# Fitting a minibinder to an aromatic and acidic face of a HicB protein

A surface that mixes aromatic rings with carboxylates poses an awkward chemical problem. The rings offer nonpolar area to bury, but the acids beside them are costly to take out of water unless they receive polar partners. Such a surface, built from strands, loops and a helix, was the site for an 85-residue minibinder against a HicB family protein from Peptoniphilus. Every structure and binding verdict here came from computation, with no experimental measurement behind it.

Target sequence: MKLLKYKNLSGSYTFDSRDNVYIGKILGIEGFFSFFGDTEEEAIQDFREACKCYLEYSEPSVKD

Starting binder sequence: SLSRRQQLLIKVAMRDAEEEIPDMSEEVQNIVRSLLDRVENGEISLDQMVELVKELQREHPDEIRANPAVVQMLYVFIARMRALQ

This is the structural model for those sequences.
């Protein structure tokens, strides 16, 4: 298990041998927001994208 | 056709949805499952999914207000699918 940070968000990930994928979750938030990648580098990049998406849709910003 | 990463994202989204929706009405659970299935099968586009999520919010406002994480997850899913196109 490895730990990641993006702004005030953290994430953890492991390797899932069933699907041959690095998979993880954003920690300390309500809901389940997973990220993944075929390599560690891809999973880390996906973590940053998942955090960006979460912050855009969980912030008090305009939503339809 | 969906890329491998889009297919994995849908698989992960289905797992995440099953963690979020058990406390919701059976109608809402079926709608959420149907949205993910229909995107996976190519029956709806991501633009169509946005409109259907808006409709879900309009038709079940109190339920969504009580559990906003499910709609948030759906919008995040759509945004991530678009990024993988």
């Amino acid at each position: 298990m490895k730990l990641l940070k993006y702004k005030n968000l953290s994430g953890s990930y492991t390797f899932d041998s069933r699907d041959n994928v690095y998979i993880g979750k954003i920690l300390g938030i309500e809901g389940f927001f997973s990220f993944f990648g075929d390599t560690e580098e891809e999973a880390i990049q996906d973590f940053r994208e998942a955090c960006k998406c979460y912050l855009e849709y969980s912030e008090p910003s305009v939503k339809d | 056709s969906l890329s491998r990463r889009q297919q994995l994202l849908i698989k992960v989204a289905m797992r995440d949805a099953e963690e979020e929706i058990p406390d919701m009405s059976e109608e809402v659970q079926n709608i959420v499952r149907s949205l993910l299935d229909r995107v996976e099968n190519g029956e709806i586009s991501l633009d169509q999914m946005v409109e259907l999520v808006k409709e879900l919010q309009r038709e079940h406002p109190d339920e969504i207000r009580a559990n906003p994480a499910v709609v948030q997850m759906l919008y995040v899913f759509i945004a991530r699918m678009r990024a993988l196109q």

In the starting model, the binder's first helix lay across target I23, S34 and F36, and the following loop met target F32. Its fifth helix faced target F33 and the target helix bearing D46, C53 and Y57. Each trial mutated the incumbent, meaning the best design so far, and was compared with it.

## Trial 1: L9G

The binder with L9G was predicted to match the incumbent. Binder L9, in the first helix, had rested against target F36, which glycine only grazed. Elsewhere, binder D16 gained a salt bridge to target K25 and binder M73 met target G31, while binder Q72 left target F33. Either the leucine contributed little or these shifts offset its loss. The mutation was not kept.

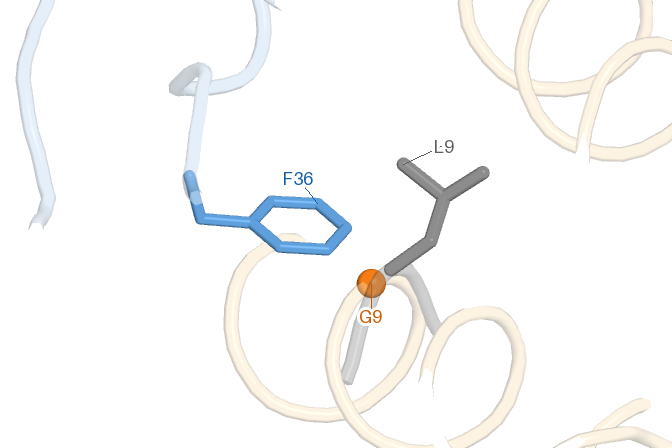
L9G beside target F36, with the old side chain in gray, the new in orange and target residues in blue. Dashes in these pictures mark polar contacts in a single prediction; the text follows the consensus of the predictions, so the two can differ.

## Trial 2: L9N

Following L9N, the binder was predicted to bind as strongly as before. Asparagine lay against target F36 as leucine had, despite its polar amide. Together with the glycine result, this suggested that binder position 9 did not need a hydrophobic side chain. The starting design remained the incumbent.

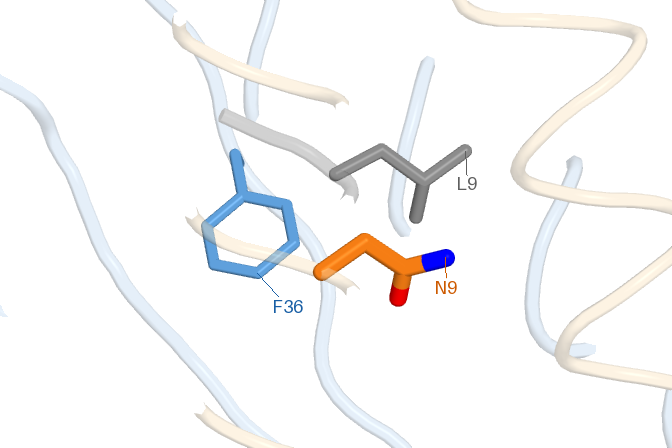
L9N beside target F36.

## Trial 3: V12E, E20L, R80L

By the model's reckoning, the variant with V12E, E20L and R80L was a far weaker binder than the incumbent. Binder V12 had nestled among target I23, S34 and F36, and the binder's loop residue E20 had touched target F32. From the fifth helix, binder R80 had hydrogen-bonded to the backbone of target S34, paired with target D46 and leaned on target A50.

The variant could not be placed reliably and was dropped. Putting a charge in a largely nonpolar patch and removing the arginine's polar contacts were both plausible causes, but this trial could not separate them.

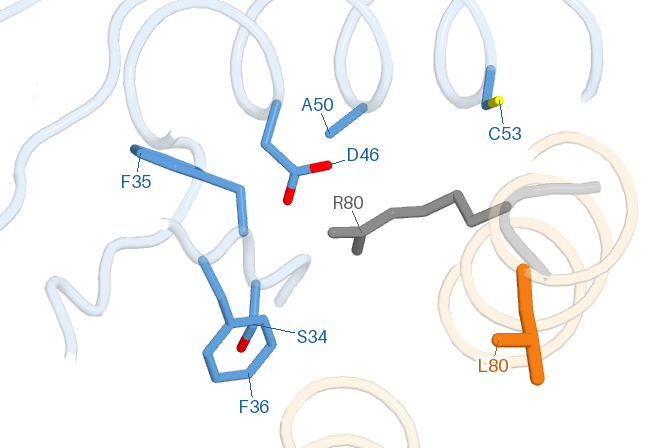
R80L with target S34, D46, A50 and C53.

## Trial 4: R5K, L9F, E20Y

The binder was changed by R5K, L9F and E20Y, with no net effect on predicted binding. In the first helix, binder R5 had formed a salt bridge with target D46; lysine paired with target E42 instead, suggesting that either cation could serve near these acids. Binder F9 kept the contact with target F36, while binder Y20 gave up target F32 and merely brushed target G31. None of these mutations was retained.

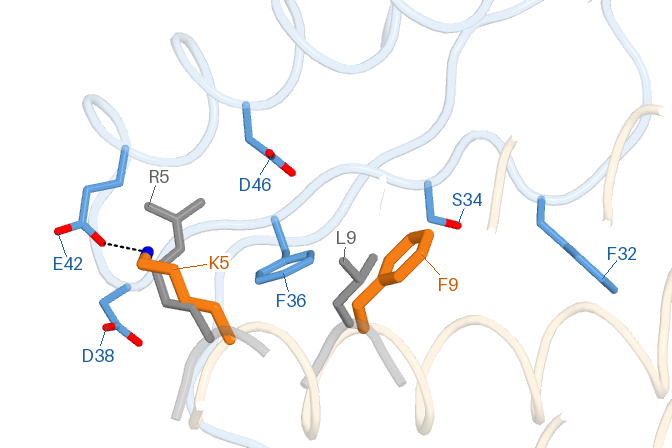
R5K and L9F with target F36, D38, E42 and D46.

## Trial 5: R15K, D16V, R80L

For predicted binding, the combination of R15K, D16V and R80L was very harmful. In the first helix, binder R15 had paired with target D19 while sitting near the like charge of target R18. Binder D16 had touched target F32 and hydrogen-bonded to target S34.

No trustworthy bound arrangement emerged, and the incumbent stood. Lysine preserved a charge, but valine and leucine side chains cannot supply the hydrogen bonds that binder D16 and R80 had made. The recurrence of R80L made it a suspect without isolating it.

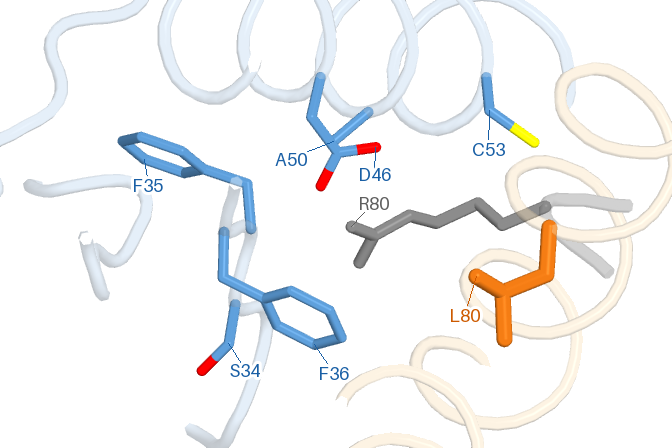
R80L among target S34, F35, F36 and D46.

## Trial 6: R5E, E19L, E20R

My read of the prediction for R5E, E19L and E20R was a probable loss in affinity. Binder R5 had paired with target D46, and binder E19 and E20 had both lain against target F32. The variant's placement was too uncertain to assign new contacts. Glutamate at binder position 5 may have been repelled by the target's acids, although the loop mutations could also have mattered. The set was discarded.

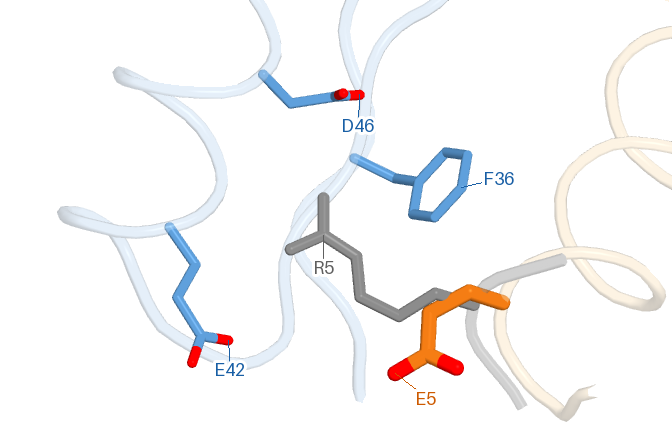
R5E near target F36, E42 and D46.

## Trial 7: E19W

The binder with E19W roughly matched the incumbent in computed binding. Binder E19 had touched target F32, but tryptophan found no lasting partner, so a nearby ring was evidently no guarantee of stacking. Binder R5 gained contact with target F36, and binder Q72 a hydrogen bond to the backbone of target Y57, while binder R15 lost its salt bridge to target D19. The starting design stayed in place.

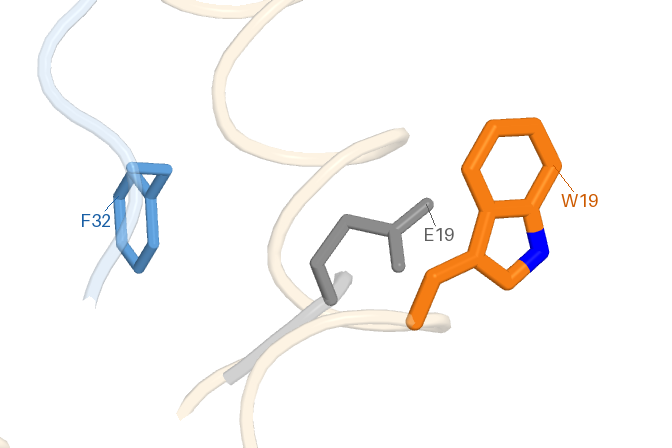
E19W near target F32.

## Trial 8: L8R, E20P, Q72L

Following L8R, E20P and Q72L, the binder was predicted to bind more strongly. In the first helix, binder R8 kept leucine's contact with target F36, reached target V21 and formed a salt bridge with target D38. Arginine suits such a boundary because it carries its charge at the end of a hydrocarbon stem. In the fifth helix, binder L72 retained glutamine's neighbors, target F33 and S58, and added target Y54 and Y57, bringing a nonpolar side chain into an aromatic cluster.

Binder P20 made no steady contact where glutamate had met target F32, and binder K11 lost its salt bridge to target D19. No single mutation could be credited, and all three passed into the new incumbent.

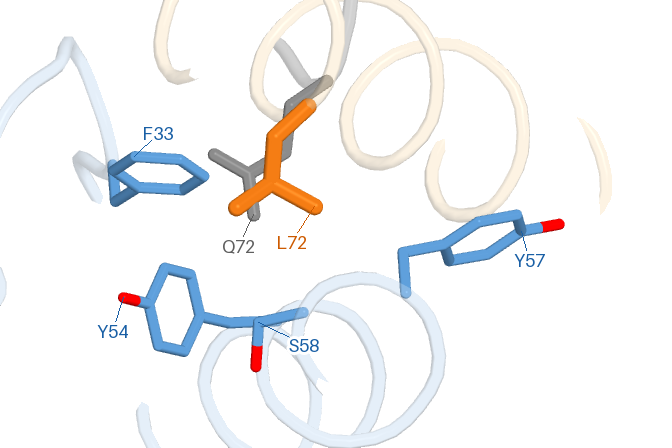
Q72L with target F33, Y54, Y57 and S58.

## Trial 9: A17D

By the model's reckoning, the A17D variant was about as good a binder as the incumbent. Neither alanine nor aspartate at this first-helix position touched the target consistently, which probably explained why the added charge mattered so little. Alanine was retained.

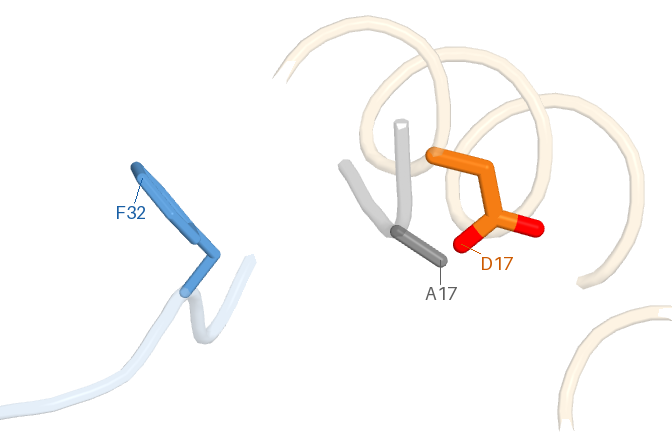
A17D with target F32.

## Trial 10: R15A, A79G, R80E

The binder was changed by R15A, A79G and R80E. What followed for predicted binding was severe impairment. In the incumbent, binder R15 only skimmed target I23, binder A79 rested on target Y57, and binder R80 engaged target S34, D46, A50 and C53.

The variant had no dependable binding geometry and was rejected. Charge reversal beside target D46 was a likely cause, though glycine could also have cost packing and loosened the fifth helix.

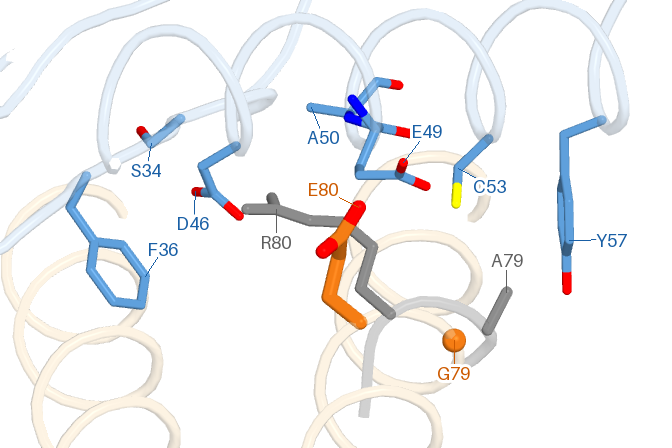
R80E and A79G with target S34, D46, C53 and Y57.

## Trial 11: R5F

For modelled binding to the target, R5F was harmful. In this incumbent, binder R5 formed salt bridges with target E42 and D46. Phenylalanine surrendered them and settled against target F36, an aromatic contact that apparently did not repay the lost charge pairing. Arginine stayed.

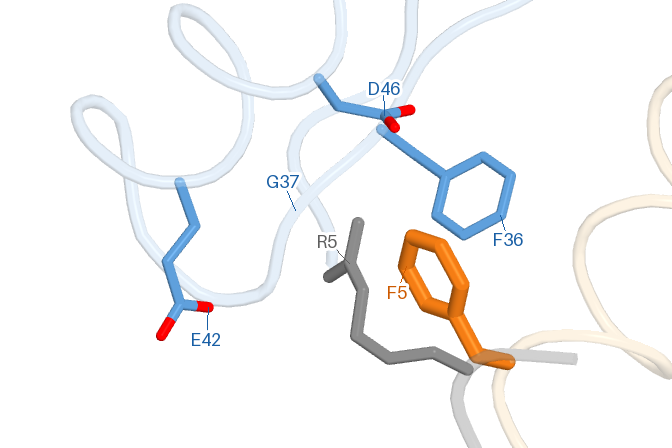
R5F with target F36, G37, E42 and D46.

## Trial 12: R5W

My read of the model for R5W was that affinity probably fell. Tryptophan spread over target F36, G37 and E42 but could not replace arginine's salt bridges, and binder R8 lost touch with target V21. Covering surface seemed less useful here than complementing charge, and the mutation was set aside.

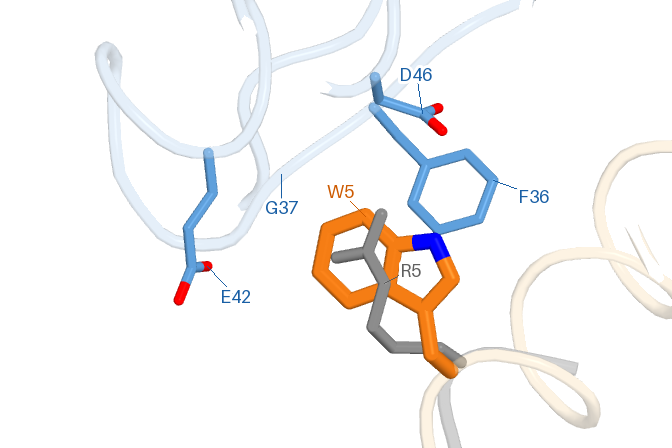
R5W beside target F36, G37, E42 and D46.

## Trial 13: R5N

The binder with R5N was predicted to underperform the incumbent. Asparagine touched target F36, and the salt bridges to target E42 and D46 were gone. Since a small polar residue lost ground as the aromatics had, the missing positive charge was a better explanation than bulk. That also fit the tolerance of lysine in trial 4. Binder R5 was kept.

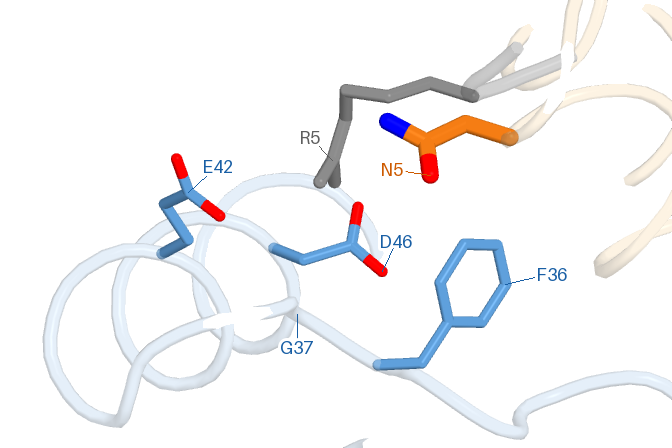
R5N near target F36, G37, E42 and D46.

## Trial 14: E19Q

Following E19Q, the binder was expected to bind more strongly. In the incumbent's loop, E19 only grazed target F32, whereas glutamine packed against it. A neutral amide is cheaper to withdraw from water than a carboxylate, which may have allowed the closer approach. Shape or context presumably mattered too, since neutral tryptophan had not helped the starting design. E19Q joined the incumbent.

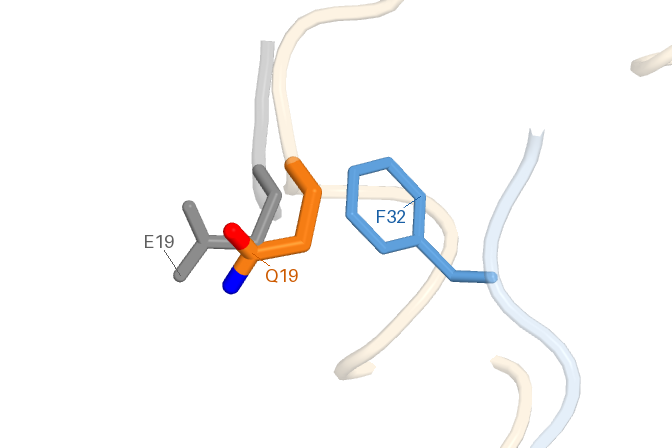
E19Q beside target F32.

## Trial 15: R80V

By the model's reckoning, the R80V variant was a much weaker binder than the incumbent. Valine could offer neither arginine's hydrogen bond to the backbone of target S34 nor its salt bridge to target D46, and the complex could no longer be modelled with confidence. As a lone mutation, it showed that replacing binder R80 sufficed for a large predicted loss. It was not kept.

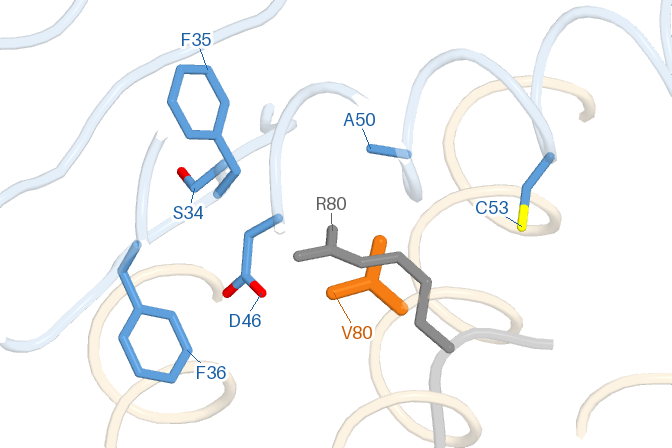
R80V with target S34, D46, A50 and C53.

## Trial 16: R80E

The binder was changed by R80E, and predicted binding was greatly impaired. Again there was no credible placement to inspect. Glutamate removed a hydrogen-bond donor and would have faced the like charge of target D46. Because neutral valine also fared badly, losing arginine's interactions probably explained much of the damage even without repulsion. The incumbent was unchanged.

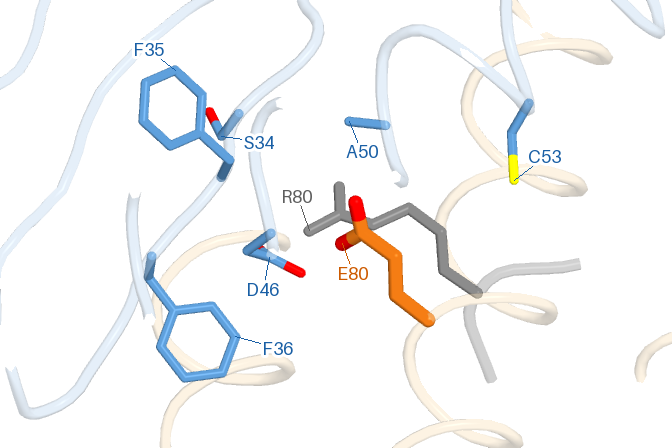
R80E among target S34, D46, A50 and C53.

## Trial 17: A69V

For predicted binding, A69V was highly beneficial. Valine in the binder's fifth helix lay against target E30, as alanine had. The new contacts appeared elsewhere: binder V12 against target S34, binder D16 hydrogen-bonded to that serine's backbone, and binder A79 against target C53. The larger side chain may have adjusted how both helices sat, but its own contact did not explain so large a gain. A69V was kept.

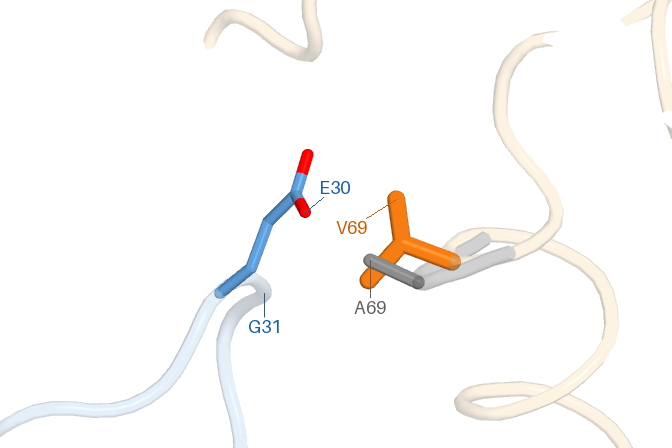
A69V beside target E30 and G31.

## What this target wants from a binder

The best design overall carried L8R, E19Q, E20P, A69V and Q72L. Its interface was modelled confidently, and its predicted binding was far better than that of the start.

Final binder sequence: SLSRRQQRLIKVAMRDAEQPIPDMSEEVQNIVRSLLDRVENGEISLDQMVELVKELQREHPDEIRANPVVVLMLYVFIARMRALQ

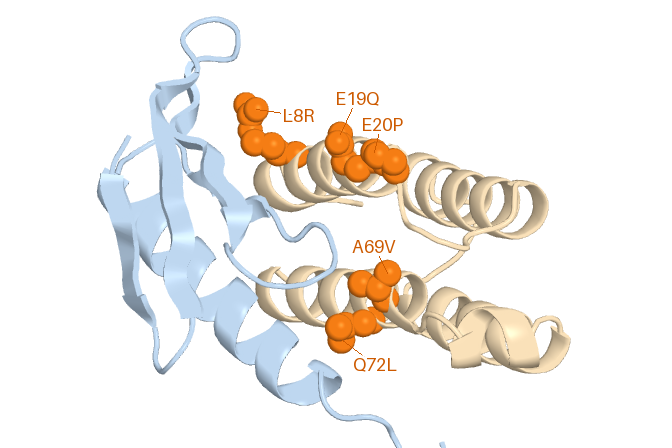
The whole final complex, with the target in pale blue, the binder in pale orange and side chains that differ from the start as orange spheres.

The predictions favored positive charge opposite the target's acids. That meant arginine at binder position 80, linking target D46 and the S34 backbone, and a cation at binder position 5, facing target E42 and D46. Binder R4 also paired with target D38, although it was never varied.

Over the target's rings, the favored design used nonpolar or neutral surfaces: binder L72 among target F33, Y54 and Y57, binder V12 on target F36, and binder Q19 on target F32. Binder R8 also covered target F36, and binder D16 hydrogen-bonded to target S34. Of these, only Q19 was tested alone. Valine was strongly preferred to alanine at binder position 69, whereas binder positions 9 and 17 tolerated what was tried.

The predictions argued against replacing binder R80, trading the charge at binder position 5 for packing, or counting on a larger aromatic side chain to help merely because a target ring lay nearby.